Student: A lone tryptophan sits in the site we are looking at, on tRNA (cytidine(56)-2'-O)-methyltransferase from Methanothrix thermoacetophila.

The target sequence is: MRITVLRLGHRPERDKRITTHVGLVARAFGADEILIEGRDESVVESLRDVVNRWGGSFSVTDGIAWRDELRRFRDSGGKIVHLTMYGRRIDEVIGEIRSCERIMVVVGAEKVPPDVYDIADWNVAVGNQPHSEVAALAVFLDRLFMGEELEKDFGGRLKVIPAARGKVVLDRGL

The starting minibinder, 77 residues long, is: NEEKEKNARRRRRIRRAIVKLIVEAERKYNEELAEIDKEGGDDADEKREKAEKEYDDKFDFLMEQLEKLVEEEKAEQ

Predicted structure:
Amino acid sequence: MRITVLRLGHRPERDKRITTHVGLVARAFGADEILIEGRDESVVESLRDVVNRWGGSFSVTDGIAWRDELRRFRDSGGKIVHLTMYGRRIDEVIGEIRSCERIMVVVGAEKVPPDVYDIADWNVAVGNQPHSEVAALAVFLDRLFMGEELEKDFGGRLKVIPAARGKVVLDRGL
Amino acid sequence: NEEKEKNARRRRRIRRAIVKLIVEAERKYNEELAEIDKEGGDDADEKREKAEKEYDDKFDFLMEQLEKLVEEEKAEQ
């Protein structure tokens, strides 16, 4: 599976730390690239320094025109996942998303254009409370990656597995 | 082959723990911000900056651990 992260609503004067963190999570959890709406050479340089230091082929691009990028991605057969607290629960849709060959994971500021909701193949909520873009992405990618490995380990079942005390973590609504 | 599978399971377990710690750190940070907002006062901005630094330090530490797992995985194949 090829995974592209699209960061919407980056503001160079306020969001350098948050957008850098989104990129760090994207790389560390196995995404192939990050596309950033808006231009910010300092964020791009910071993320490329991490790639140079730790290796890998993760790519970083700023100055993205998101509307054209999403349209082109979808028209080429890619699937779009928009992370939003107003979405469907991740548990309900993650199995469908794992079947995709190419996905774009859209993370944005709290207020995104309505067009993003309409063009997305899934609008996905990773929890019951508002989360930052960073935490939402980490939870989503961890579930996406683990599901492939868990399917192999458990014969394709993604269930709560009872143990003496073990279901407490799964009951927290992550 | 069996050794690689054991290492992969260990890395997955540690990665899951790191994700839980990130979520927990964010929750505690947001709870602290909410208390600062409710309490108010002339030093509220200073308290927010201190809370943010504490969260960033935890996040940076957790990401460093995660990068070590990524590097280990690459060295194994």

How does the binder meet that tryptophan and its surroundings?

Tutor: None of these binders has been made or assayed, so every structure and outcome is a prediction. The tryptophan is target W54, and E67 and E71 on the binder's second helix lie against it. Along that helix, binder F59, M63 and L66 cover a hydrophobic patch around target L24, V25, A28 and F29, while binder E52 and D56 pair with target R17. On the first helix, V19 meets target F29, V139 and D142, and binder E26 hydrogen-bonds to target S132.

Student: Each round is judged against the parent, the best design so far. What does M63F+E67T do?

Tutor: Predicted affinity is about the same, so the parent stays. The ring at 63 keeps target L24 and trades V25 for A28 and W54. Threonine at 67 still touches target W54 but gives up the salt bridge to R27. Gains and losses may cancel as the pose shifts.

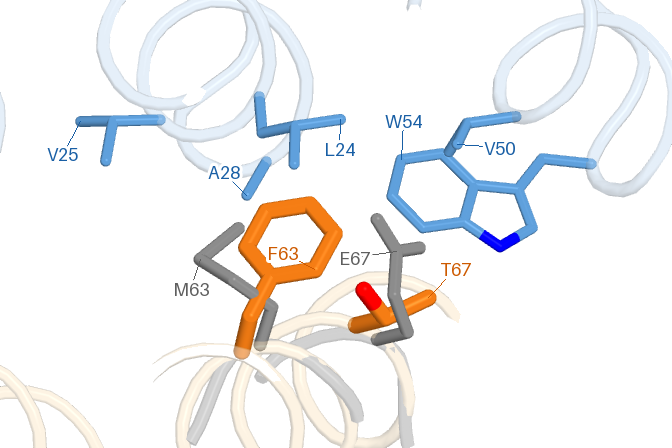
M63F+E67T near target L24, A28 and W54, with old side chains gray, new ones orange and target residues blue. These views use one predicted model apiece and draw its polar contacts as dashes; the text follows the consensus of the predictions, so the two can differ.

Student: What about E26Y+E67V?

Tutor: It scores below the parent. The glutamates it removes bond to target S132 and R27, and the variant has no reliable placement. Losing those polar anchors may be the cause, but there are no trustworthy new contacts to examine.

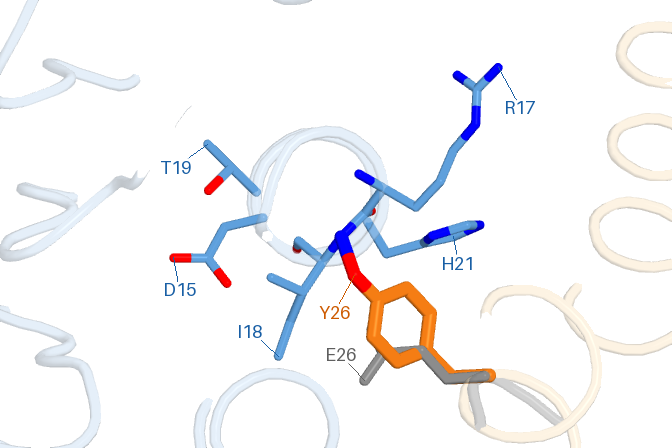
E26Y, with the old binder overlaid on the new pose, near target R17, I18 and H21.

Student: And D56E+F59Y?

Tutor: Predicted affinity is far lower, and the pose becomes uncertain. In the parent, D56 pairs with target R17, and binder F59 rests on target H21, V25 and V134. An added hydroxyl could be costly in that largely nonpolar spot, or the longer acid could fit poorly.

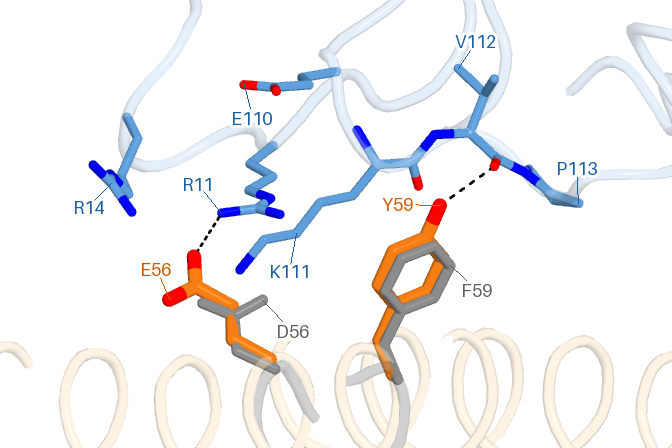
D56E+F59Y in overlay, with target R11, R14 and E110 to P113.

Student: How does R15V+E26T fare?

Tutor: It scores below the parent, again without a dependable pose. Binder R15 normally lies on target F29, and binder E26 reaches target S132. Both replacements are shorter and branch near the backbone, which could cost reach as well as helix stability.

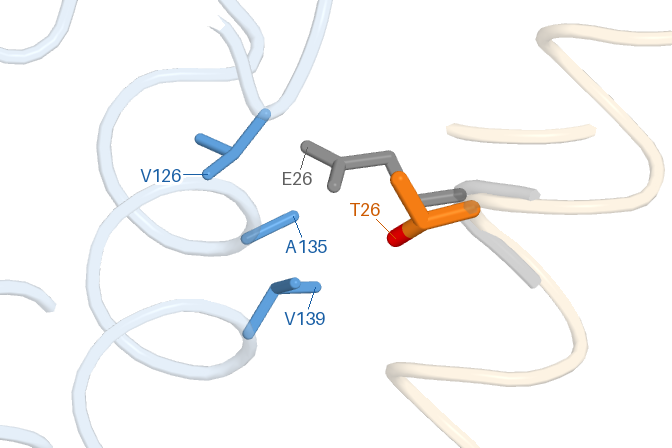
E26T in overlay, with target V126, A135 and V139.

Student: What happens with R16Q+D56T?

Tutor: The result is level with the parent, which is kept. Position 16 goes from grazing target D142 to resting on M146. Threonine at 56 loses the salt bridge to target R17 and only brushes R17 and H21. That bridge seems dispensable here, though the shifted pose may compensate by pairing binder E5 with target K167.

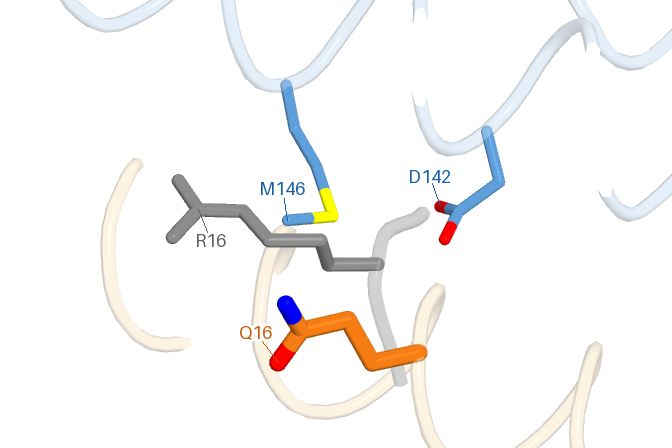
R16Q beside target D142 and M146.

Student: What about V19Y+M63Y?

Tutor: Predicted affinity hardly changes, and neither swap is kept. Binder Y19 stays on target F29 and adds a hydrogen bond to D142. Binder Y63 leaves target V25 and bonds to R27 and the L24 backbone. However, the pose moves and binder E26 loses its bond to the target S132 backbone, so the additions may simply offset losses.

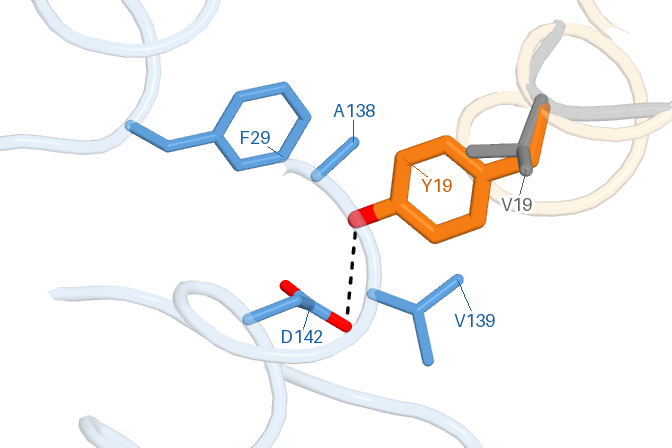
V19Y in overlay, among target F29, A138, V139 and D142.

Student: And I22L+K74R?

Tutor: This scores above the parent and takes its place. Leucine at 22, on the first helix, just reaches target A138, where isoleucine has no stable contact. Arginine at 74 grazes target W54, much as lysine does. Binder F59 also shifts from target V134 toward L24. These small changes don't clearly explain the gain.

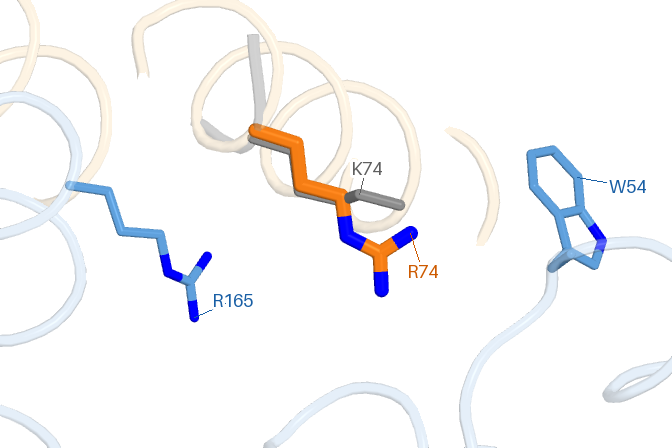
K74R in overlay, with target W54 and R165.

Student: From that parent, what does R9A+L66A do?

Tutor: Predicted affinity is far higher, and both swaps carry forward. Position 9 has no lasting target contact either way. Leucine at 66 touches target A28 and F29, whereas alanine touches only F29. As the pose adjusts, binder M63 gains target L24 and F29, and binder V19 gains target A138. A smaller side chain may let its neighbors settle onto the patch, although R9A could contribute too.

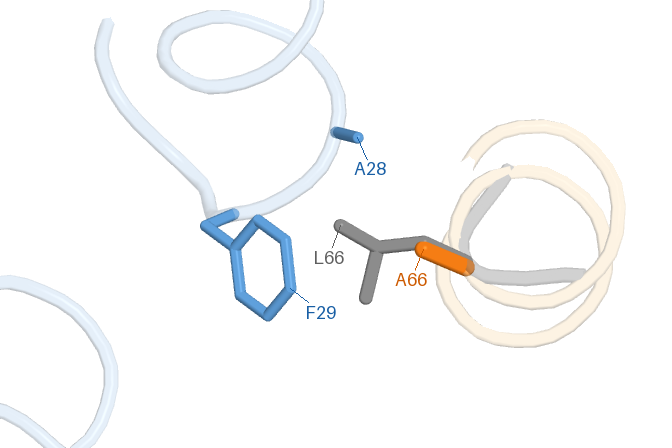
L66A in overlay, beside target A28 and F29.

Student: How about L22F+V70I?

Tutor: It scores below the parent. Both positions go from glancing contact to real packing, binder F22 against target V134, A135 and A138, and binder I70 against target A28 and F29. Yet binder E26, D56 and M63 lose their packing against target S132, R17 and L24, respectively. The extra bulk may disturb the fit elsewhere.

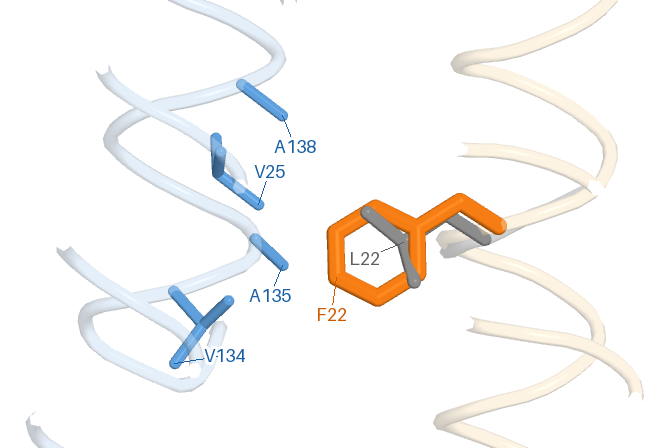
L22F among target V25, V134, A135 and A138.

Student: What comes of R12I+E26L?

Tutor: Predicted affinity is lower. Isoleucine at 12 keeps target M146 and adds E149. Leucine at 26 lies on target V134 and A135 but cannot make glutamate's hydrogen bond to S132. Binder R16 also loses a salt bridge to target D142. Nonpolar contact seems a poor substitute for these polar links.

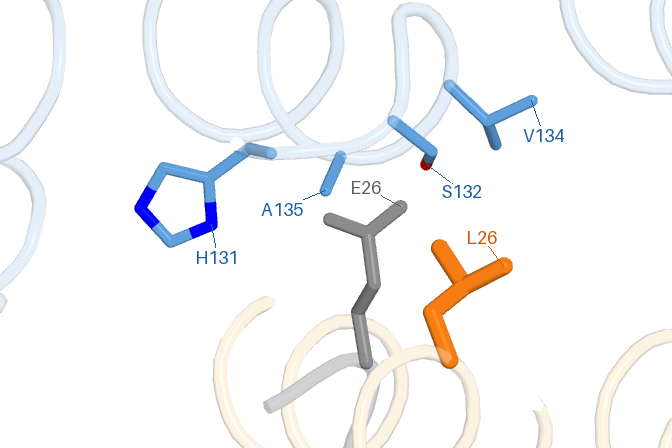
E26L near target H131, S132, V134 and A135.

Student: And R12V+E71M?

Tutor: It roughly ties with the parent, which stays. Valine at 12 retains target M146 and adds L150, while methionine at 71 lies on target W54 just as glutamate does. The original side chains' carbon stems may already supply the useful packing.

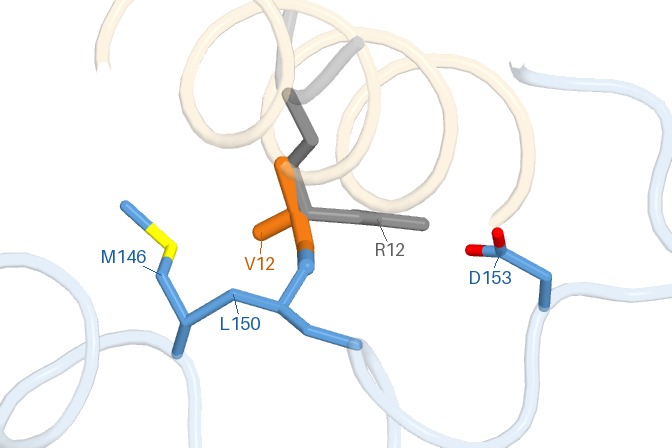
R12V with target M146, L150 and D153.

Student: What does R16K+A66I give?

Tutor: A lower predicted affinity. Lysine at 16 preserves the salt bridge to target D142 and remains near the like-charged R143. Isoleucine at 66 adds target A28 to F29, recreating leucine's earlier contacts, while binder V19 loses target A138 and binder M63 loses target L24. That supports a preference for a small residue at 66, though neither round isolates it.

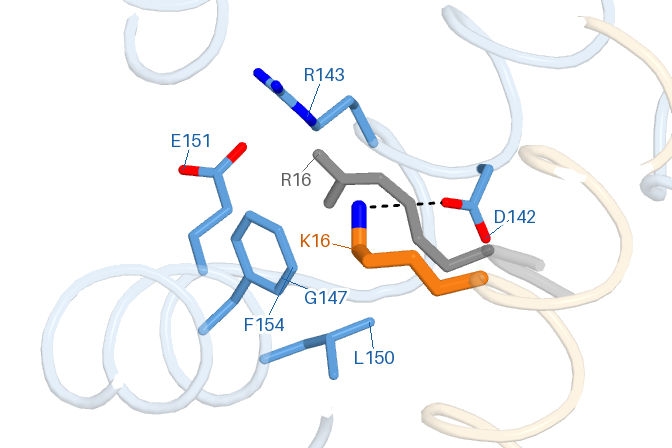
R16K near target D142, R143 and L150.

Student: What about E26D+E49K+V70K?

Tutor: It scores above the parent, and all three swaps carry forward. The shorter acid at 26 keeps a hydrogen bond to target S132, adds one to the H131 backbone and touches A135. Where valine at 70 only skims target A28, lysine lies along R27 and A28 and bonds to the R27 backbone. Binder position 49 makes no steady contact before or after. Either new backbone bond could help, but the credit can't be divided.

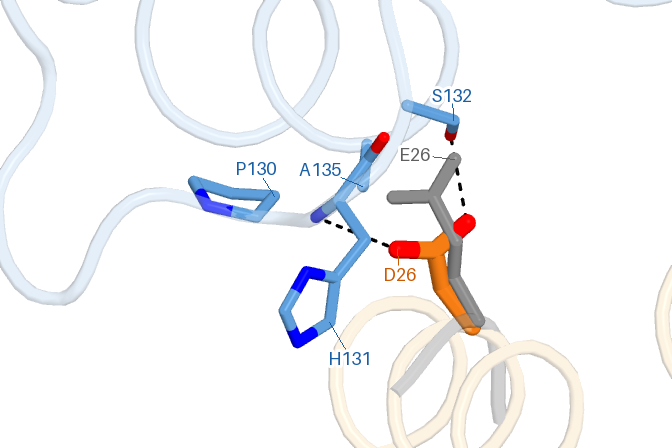
E26D in overlay, with target P130, H131, S132 and A135.

Student: How does V19L+E67Q+K70A compare?

Tutor: Its predicted affinity is lower. Leucine at 19 keeps most of valine's partners but loses target L150. Glutamine at 67 exchanges the salt bridge with target R27 for hydrogen bonds to R27 and the L24 backbone. Alanine at 70 retains only target A28. Binder R15, M63 and A66 all slip off target F29, which may matter more than any added bond.

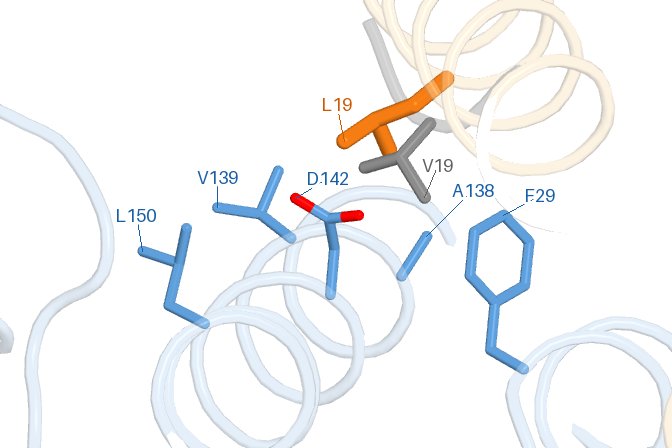
V19L among target F29, A138, V139, D142 and L150.

Student: And K20R+K70E?

Tutor: There is no appreciable change, so the parent stands. Position 20 goes from brushing target E151 to pairing with D153 and touching F154. Glutamate at 70 loses the bond to the target R27 backbone and only skims A28, F29 and G30. Either the new salt bridge compensates, or lysine at 70 matters less than its contacts suggest.

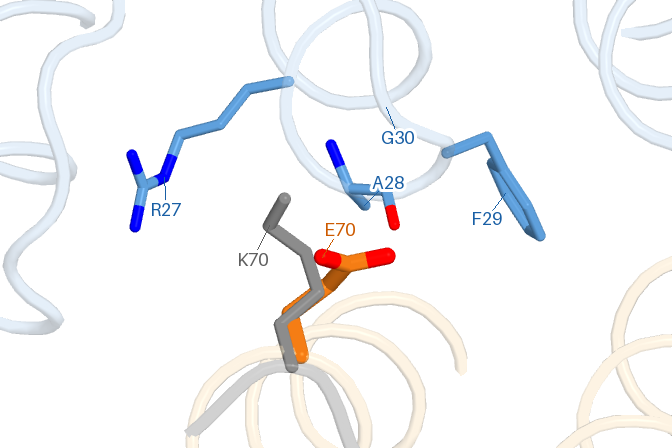
K70E beside target R27, A28, F29 and G30.

Student: What happens with E52Y+Q65Y+E71W?

Tutor: The variant scores below the parent. Tyrosine at 52 gives up the salt bridge to target R17, and binder D56 loses its packing there too. Position 65 loses a faint contact with target V168, while tryptophan at 71 meets only target W54, as glutamate does. A looser hold on target R17 is a plausible cause.

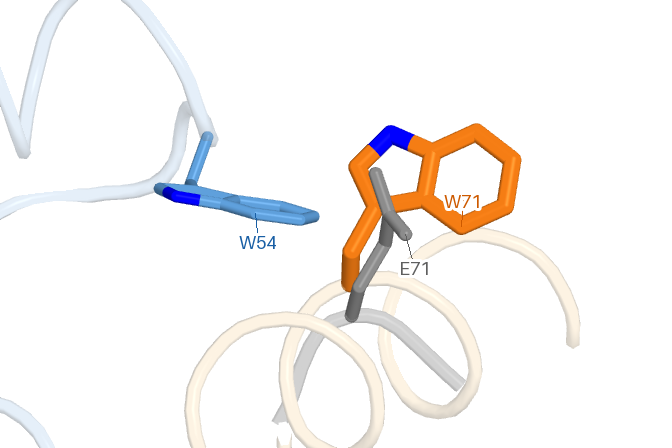
E71W beside target W54.

Student: And R16N+D26H+D56K?

Tutor: Predicted affinity is far lower, and no credible pose emerges. The swaps replace the binder's partners for target D142, the H131 and S132 loop, and R17. Lysine at 56 would also bring a positive charge toward that arginine. Any of these could contribute.

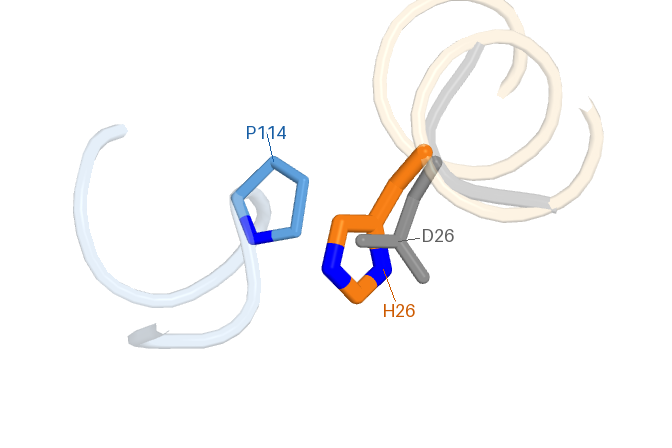
D26H in overlay, with target P114.

Student: Which design is best overall?

Tutor: The one carrying R9A+I22L+E26D+E49K+L66A+V70K+K74R, whose predicted affinity is far higher than the start's and whose interface is modelled with confidence.

Its sequence is: NEEKEKNAARRRRIRRAIVKLLVEADRKYNEELAEIDKEGGDDADEKRKKAEKEYDDKFDFLMEQAEKLKEEERAEQ

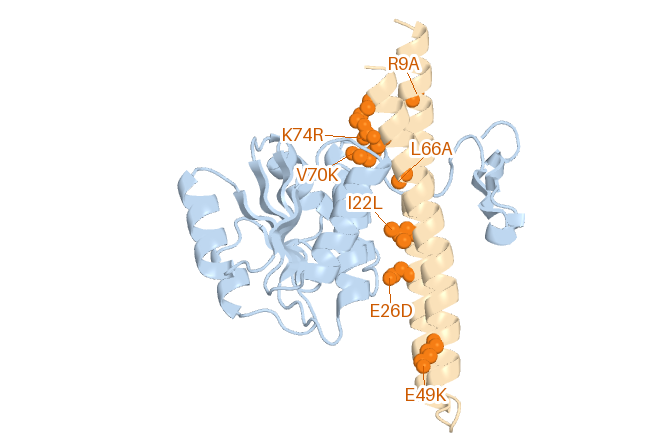
The final complex, with the target pale blue, the binder pale orange and side chains that differ from the start as orange spheres.

Student: So what does this target want from a binder?

Tutor: The predictions favor a closely fitted hydrophobic center, with binder V19, F59 and M63 covering target L24, V25, F29 and the helix from V134 to V139, and a small alanine at binder position 66. Around it they favor matched polar partners: a short acid at 26 for target H131 and S132, acids at 52 and 56 for target R17, a positive residue at 16 for target D142, and glutamate at 67 for target R27. Long binder side chains such as E71 cover target W54, with no evident benefit from making that position more hydrophobic.

Because the swaps come in groups, these preferences are inferences, and binder positions 16, 19, 56, 63, 67 and 70 each tolerate some change. The predictions argue against removing the acid at 26, enlarging 66, adding hydrophobic bulk at 22 and 70 together, combining D56E with F59Y, or stripping several polar anchors at once.